# Fitting a minibinder to a Planotetraspora luciferase domain-containing protein

How can a small protein cover a greasy patch while accommodating the charges around it? That is the problem posed by this site on a luciferase domain-containing protein from Planotetraspora, whose helices present leucine, methionine and alanine alongside arginine, aspartate and glutamate.

Target sequence: MSVSGIARQSMASRVLKQLETWPECRTGTAVCGSGAGVSVGARQILHLHTGNEAELWLTVPLIERMRPALESAQQVALEPHRDWIGIRLDTEDDADLLVALFSLAIRTHDEAEPEPEMSECLAG

Starting minibinder, 68 residues: MKERLEKLKELIENNEIELEEAIDTLIDLSQEVVASDYPKADKKEYYNMIAQLFHLVGEKTKEARANQ

A model of the two together, with the target as the first chain:
């Protein structure tokens, strides 16, 4: 049984509502079909899945730059050769980390050329 | 850590740091906070400050491009 207050105040919902206020961001349905997605420009770079799990598109160079820190974070899941990371959103600290990493991802994707072959999130 | 983020904010606001350098510094500080054992309340504050500073850098970058 879910606790009603927790379900209505999920961390994914809080992240989504925060990012909706950012002028760079557009929200919608995740292209993978699982949950909400947040787009910057033509790219959907954040997926907020059911069950308070998120996936964020960072790029391989950025992941490698931050790898020691990302590997030390218990809420973060890394897969070899993927440019998306997974983040569990159990606490407000998890949500705050996601928002900080999302703001960094915006800068990384700002200069990227359109790619005909987009990486898929872990759920898709 | 808070003092370092506040100093960086001043540098960005006063145009005393190149925006690419500010981005690199924010990435390094983000990595440091993620890997740290700071108390949860402190980490929450630092993540919020970091996100705000990335947003500030983004706004300044837009202003610089619009003035070119």
């Amino acid at each position: 049984m879910s606790v009603s207050g927790i379900a209505r105040q999920s961390m994914a919902s809080r992240v989504l509502k925060q990012l909706e206020t950012w002028p760079e961001c557009r929200t919608g349905t995740a292209v993978c079909g699982s949950g909400a997605g947040v787009s910057v420009g033509a790219r959907q770079i954040l997926h907020l899945h059911t069950g308070n799990e998120a996936e964020l598109w960072l790029t391989v160079p950025l992941i490698e730059r931050m790898r020691p820190a990302l590997e030390s974070a218990q809420q973060v899941a890394l897969e070899p050769h993927r440019d998306w990371i997974g983040i569990r959103l159990d606490t407000e600290d998890d949500a705050d980390l996601l928002v900080a990493l999302f703001s960094l991802a915006i800068r990384t994707h700002d200069e990227a050329e359109p790619e005909p072959e987009m990486s898929e999130c872990l759920a898709g | 850590m808070k003092e370092r983020l506040e100093k960086l904010k001043e540098l960005i606001e006063n145009n005393e740091i190149e925006l690419e350098e500010a981005i690199d510094t924010l990435i390094d500080l983000s990595q440091e906070v993620v890997a740290s054992d700071y108390p949860k309340a402190d980490k929450k504050e630092y993540y919020n400050m970091i996100a705000q500073l990335f947003h500030l850098v983004g706004e300044k970058t837009k202003e610089a491009r619009a003035n070119q």

All structures and binding outcomes here are computed, and none is measured. The binder meets the target through its second and third helices. Every substitution is in the binder, and each mutant is built on and compared with the running best, initially the starting design.

## 1. Y47N

Hypothetically, would Y47N make this binder worse or better at binding the target?

Worse, by prediction. The binder's Y47, on helix 3, lies against target D96, L97 and A100. With asparagine, the complex cannot be modelled reliably. A short polar side chain probably cannot cover the surface that the ring does, and tyrosine stays.

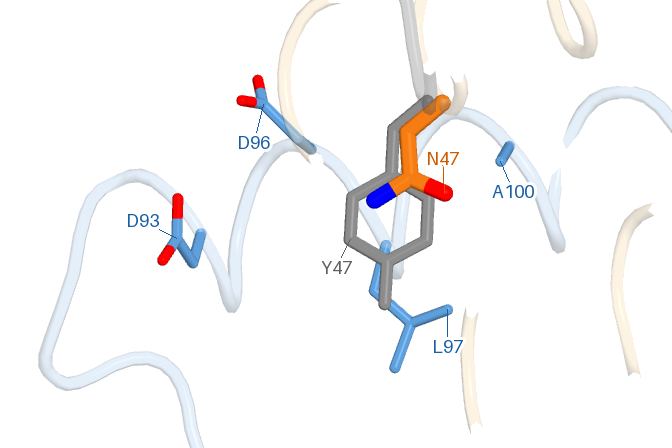
Y47N near target D93, D96, L97 and A100, with the old side chain gray, the new one orange and target residues blue. These views use one predicted model apiece and draw its polar contacts as dashes; the description keeps to bonds found in a majority of the models.

## 2. V34I

If V34I were the only difference from the running best, would binding remain the same?

No, it is predicted to increase greatly. On binder helix 2, valine touches target A69, while isoleucine also reaches target L97. Elsewhere, binder K40 gains a salt bridge to target D93, and binder K44 loses its bridge to target E92. The extra carbon plausibly fills a hydrophobic gap. This mutant becomes the running best.

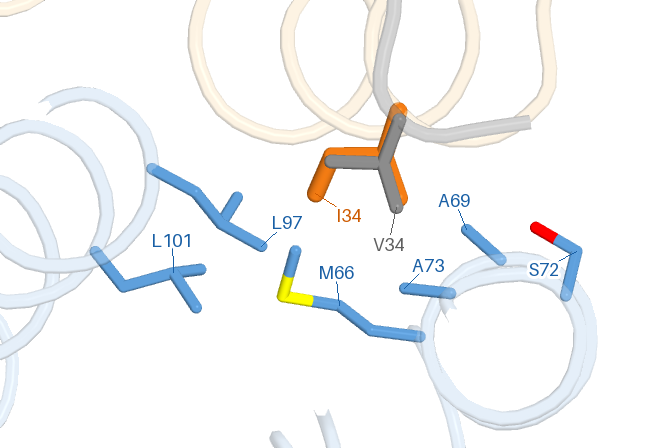
V34I with target M66, A69, S72, A73, L97 and L101.

## 3. K44D+Y47L

Would you keep the K44D+Y47L mutant or drop it?

Drop it; predicted binding suffers badly. On binder helix 3, K44 pairs with target D96, and Y47 covers target D96, L97 and A100. The mutant has no dependable placement. Aspartate may repel the target's acid and leucine may cover less than the ring, but their effects cannot be separated.

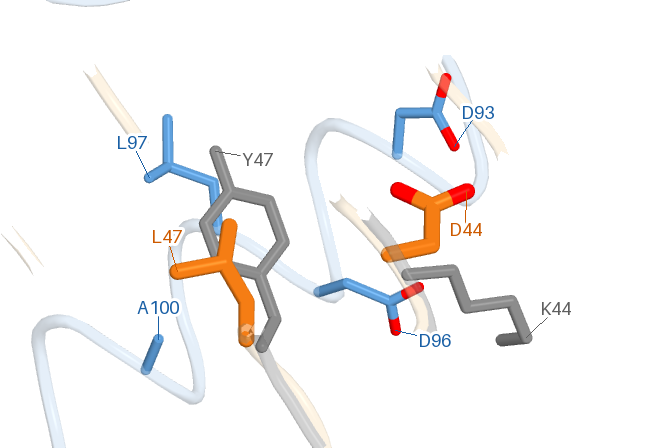
K44D+Y47L beside target D93, D96, L97 and A100.

## 4. I27D+F54W

Is I27D+F54W a gain, a loss or neutral for binding?

A large predicted loss. Binder I27, on helix 2, nestles among target L62, R65, M66 and L104, while binder F54, on helix 3, meets target S103, L104 and R107. No convincing complex emerges for the mutant. Burying aspartate among nonpolar groups is likely costly, though tryptophan's bulk could also contribute.

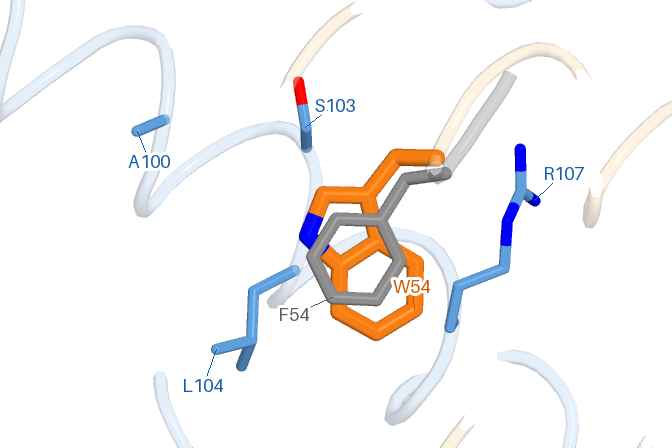
F54W laid onto the earlier design's pose, with target A100, S103, L104 and R107.

## 5. K44Y

Would K44Y make the binder worse or better at holding the target?

Far worse, as modelled. Tyrosine rests against target D96 but cannot reproduce lysine's salt bridge. Binder K40 also loses its bridge to target D93, and binder I27 and A35 lose touch with target L62 and A69, respectively. This acidic stretch of the target appears to favor a positive partner.

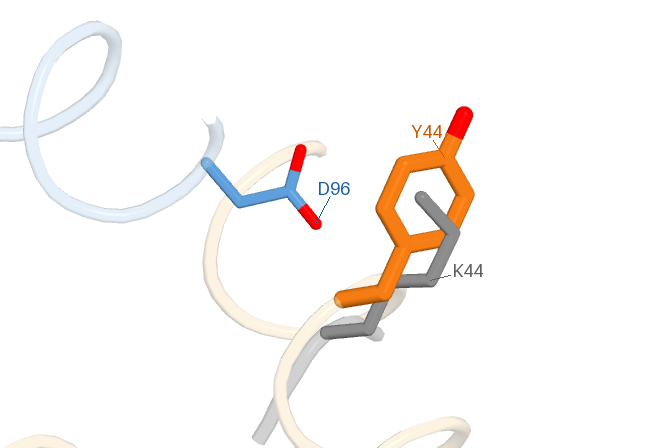
K44Y next to target D96.

## 6. Y47R

With Y47R as the only change, would binding stay the same?

No, it is expected to fall sharply. Arginine might seem a good match for target D96, but the tyrosine it replaces also covers the target's nonpolar L97 and A100. The mutant's bound arrangement is uncertain. Together with Y47N, this suggests that a broad ring serves better here than a polar or charged group.

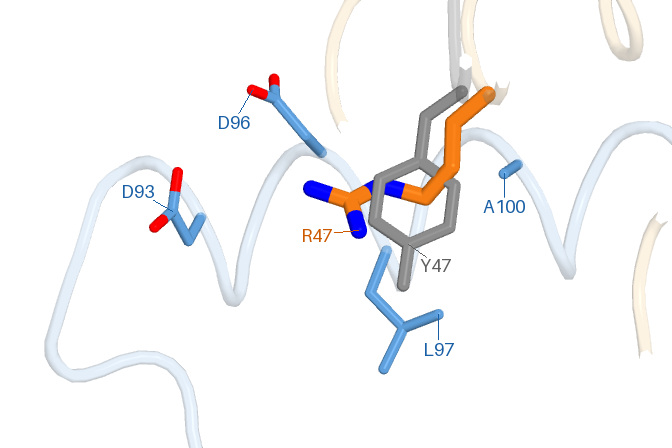
Y47R with target D93, D96, L97 and A100.

## 7. D24H

Should the D24H mutant be kept or dropped?

Drop it; computed binding is much weaker. Binder D24, on helix 2, makes a salt bridge and a backbone hydrogen bond with target R65. Histidine still touches that arginine and hydrogen-bonds to it, but the salt bridge is gone. Since histidine is mostly neutral, the negative charge seems to be what matters.

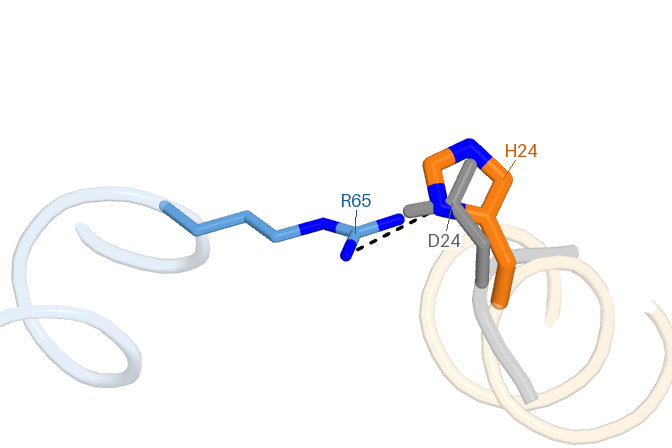
D24H beside target R65.

## 8. I34W

Would you call I34W a gain, a loss or neutral for binding?

A loss, and a large one in the prediction. Binder I34 fits against target A69 and L97, whereas the tryptophan mutant cannot be placed with confidence. The step from valine to isoleucine helps, but a double ring probably exceeds the available room.

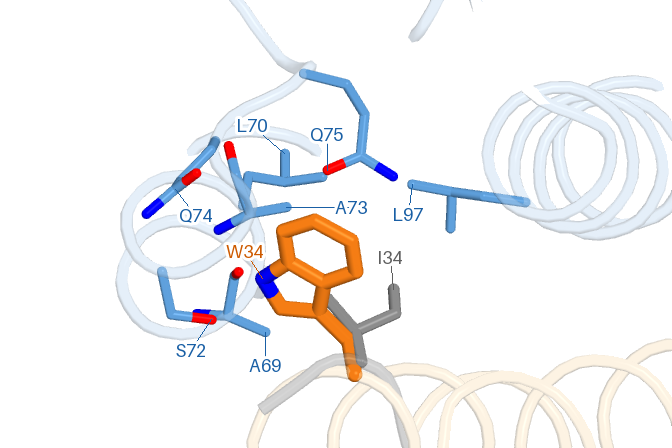
I34W laid onto the earlier design's pose, near target A69, L70, S72, A73 and L97.

## 9. A51L

Hypothetically, would A51L weaken or strengthen binding?

It is predicted to weaken it. Binder A51, on helix 3, only grazes target S103, while leucine settles against target W22 and V99. These added contacts do not explain the decline, and they show that touching more of the target need not help. Alanine stays.

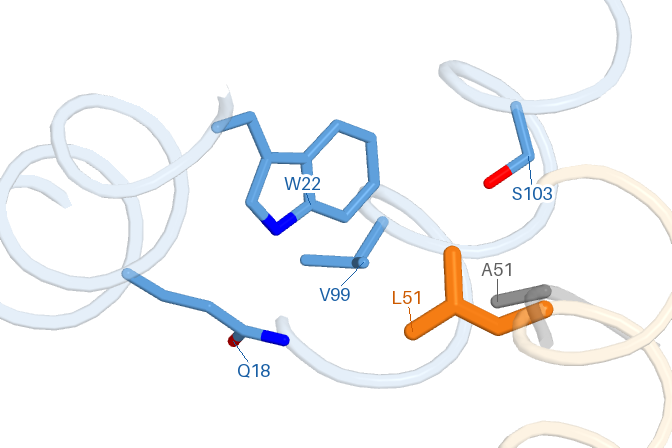
A51L among target Q18, W22, V99 and S103.

## 10. Q31W

If Q31W alone distinguished a mutant from the running best, would binding be unchanged?

No, modelled binding drops steeply. Binder Q31, on helix 2, lies along target M66 and A69. Tryptophan might look suited to those nonpolar neighbors, yet it yields no trustworthy complex. Its rigid ring may not fit where the slender, flexible glutamine does.

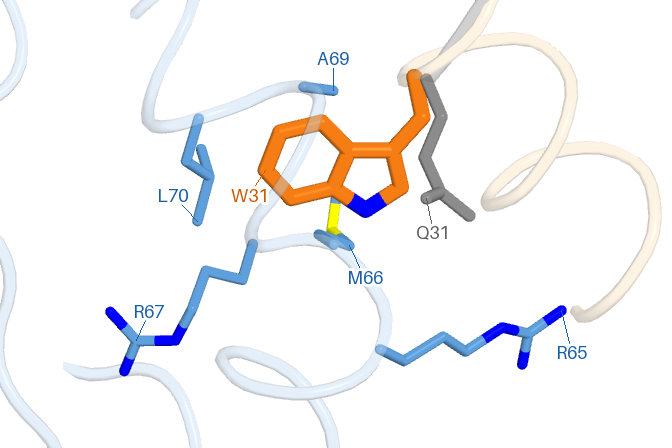
Q31W laid onto the earlier design's pose, with target R65, M66, R67, A69 and L70.

## 11. I27M

Would you keep I27M or drop it?

Drop it; binding is expected to suffer greatly. Methionine preserves isoleucine's contacts with target L62, R65 and L104 but misses target M66. Binder A35 also parts from target A69, although binder D24 gains packing against target R65. Hydrophobicity alone seems insufficient here, and isoleucine's compact, branched shape may matter.

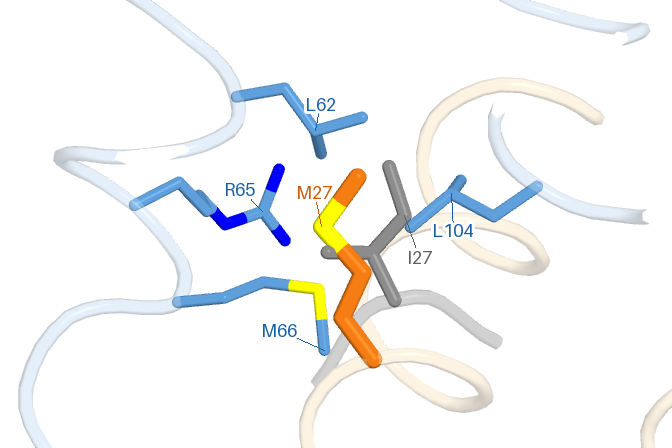
I27M among target L62, R65, M66 and L104.

## 12. D24G+I34L

Does D24G+I34L count as a gain, a loss or neutral for binding?

A large computed loss, with no reliable picture of the complex. Glycine removes the carboxylate that pairs with target R65 and may loosen binder helix 2. Leucine shifts the branching of the side chain that meets target A69 and L97. D24H makes the missing charge a reasonable suspect, but neither substitution is tested alone.

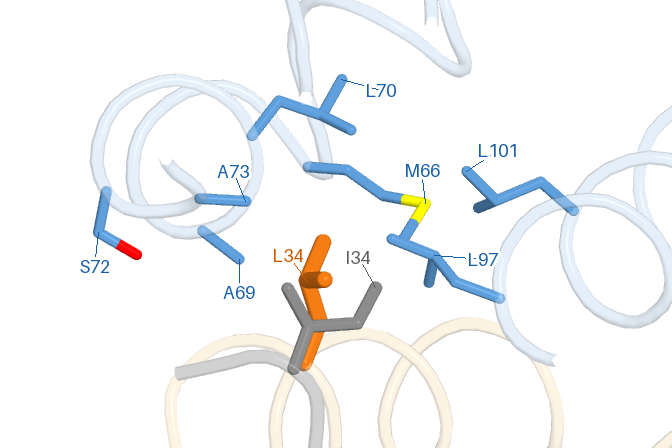
I34L with target M66, A69, L70, L97 and L101.

## 13. F54E+G58D

Would F54E+G58D make this binder worse or better at binding?

Neither; predicted binding is about the same. Binder F54 contacts target S103, L104 and R107, whereas glutamate touches target S103 and I106. Binder G58, also on helix 3, only brushes target R107, and both new acids sit near the like charge of target E24.

Binder I27 loses target L104, but binder I23, D24 and A51 gain packing against target R107, R65 and W22, respectively. These shifts may offset the costs. The running best is unchanged.

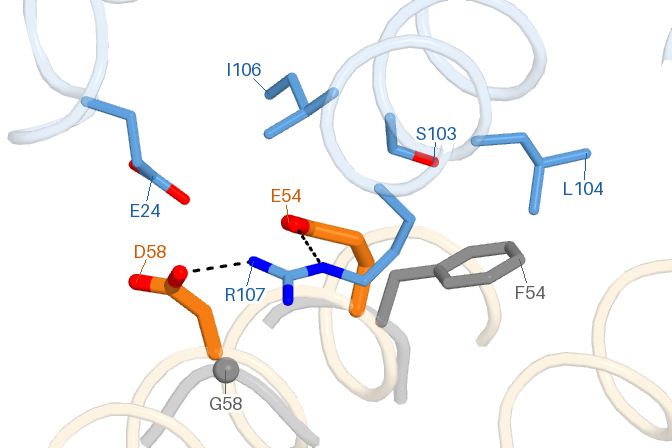
F54E+G58D near target E24, S103, L104, I106 and R107.

## 14. I23D+H55Q

If I23D+H55Q were the only difference from the running best, would binding remain the same?

No, it is computed to increase. On binder helix 2, I23 hardly reaches target R107, while aspartate forms a salt bridge with it. On helix 3, glutamine rests against target W22 as histidine does. Binder T61 also gains a hydrogen bond to target R107, and the binder's own R65 pairs with target D110. Better charge matching is a plausible cause, though the substitutions are not isolated. Both carry forward.

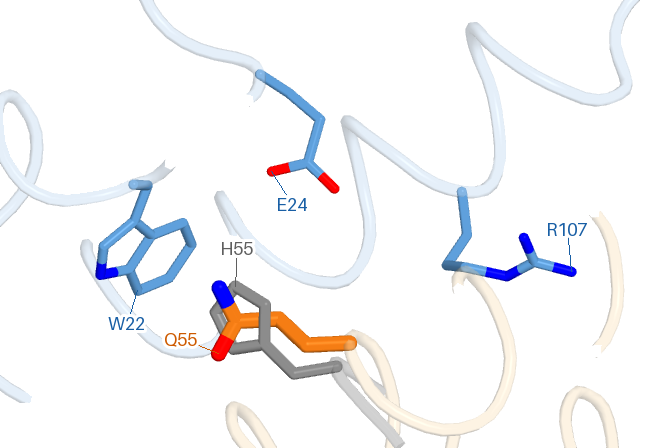
H55Q with target W22, E24 and R107.

## 15. I27F

Is I27F a mutant to keep or to drop?

Drop it; modelled binding is far weaker. Phenylalanine retains target L62, R65 and L104 but trades target M66 for R107. Binder S30 gains contact with target L104, while binder Q31 leaves target A69 and binder K44 loses its salt bridge to target D96. The larger ring may shift the binder enough to disturb distant contacts.

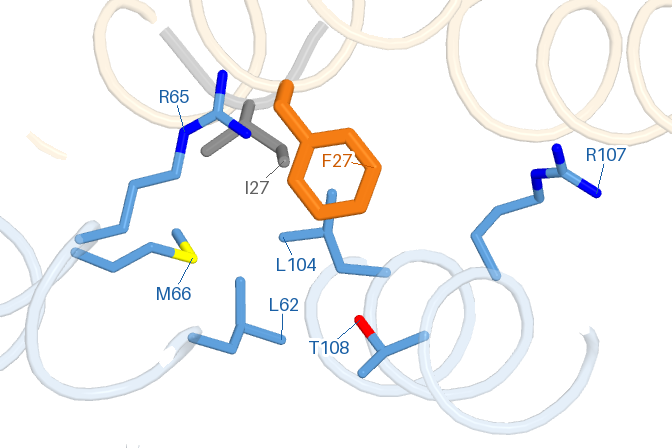
I27F among target L62, R65, M66, L104, R107 and T108.

## 16. S30L+I50V

How would you label S30L+I50V for binding: gain, loss or neutral?

A predicted gain. On binder helix 2, S30 scarcely meets target M66, whereas leucine packs against it. Binder position 50, on helix 3, only skims target S103 with either side chain. Binder K44 also comes near the like charge of target R14. Added hydrophobic cover from leucine is the likelier explanation, but I50V may contribute. Both substitutions join the running best.

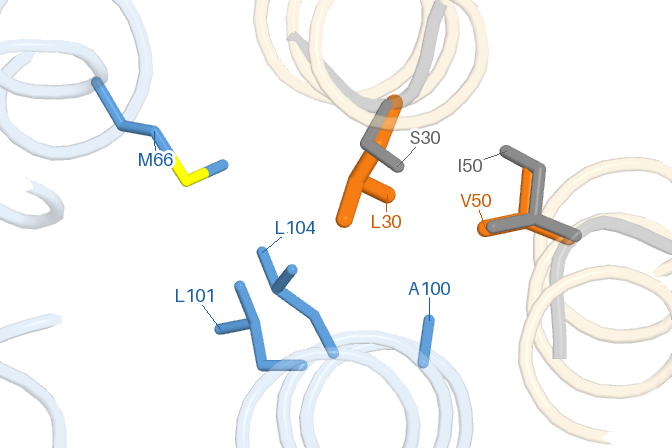
S30L+I50V with target M66, A100, L101 and L104.

## 17. I27L+F54I

Hypothetically, would I27L+F54I leave the binder worse or better at binding?

Worse, according to the prediction. In the running best, binder I27 touches target R65, M66 and L104, and leucine exchanges target L104 for L62. Isoleucine at binder position 54 keeps the ring's partners, target S103, L104 and R107. The backbone hydrogen bond between binder D24 and target R65 disappears. An altered fit at binder position 27 would agree with the other mutants there, but either substitution could be responsible. Neither is kept.

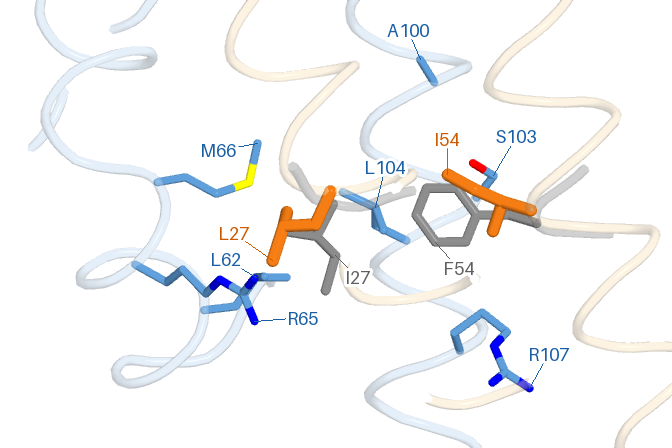
I27L+F54I with target L62, R65, M66, S103, L104 and R107.

## The overall best design

The best design is mutant 16, which carries I23D+S30L+V34I+I50V+H55Q relative to the start. It is predicted to bind far better than the starting design, and its interface is modelled with confidence.

Final sequence: MKERLEKLKELIENNEIELEEADDTLIDLLQEVIASDYPKADKKEYYNMVAQLFQLVGEKTKEARANQ

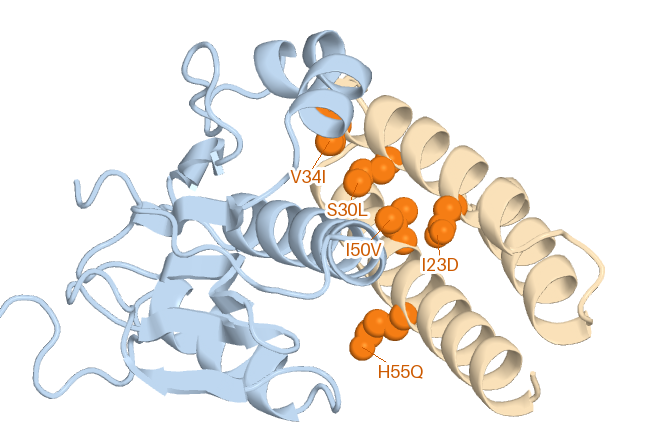
The whole final complex, with the target pale blue, the binder pale orange and the side chains that differ from the start as orange spheres.

## What this target wants from a binder

The predictions favor a closely fitted hydrophobic center. On binder helix 2, that means isoleucine at 27 against target M66 and L104, isoleucine at 34 against target A69 and L97, and a slender glutamine at 31. Leucine at 30 adds cover over target M66, although its benefit is seen only alongside I50V. On helix 3, they favor tyrosine at 47, spread across target D96, L97 and A100.

Around that center, the predictions favor complementary charges. Binder D24 and D28 pair with target R65, and binder D23 with target R107. Binder K40, K44 and R65 pair with target D93, D96 and D110, respectively. Of these, binder D24 and K44 have the support of single substitutions. Binder F54 appears more negotiable, since replacing it with glutamate alongside G58D leaves predicted binding about level.

The predictions argue against tryptophan at binder positions 31 and 34, methionine or phenylalanine at 27, asparagine or arginine at 47, leucine at 51, and giving up the charge at 24 or 44. Extra bulk appears to help only where it fits the target's surface and leaves the surrounding charge pairs largely in place.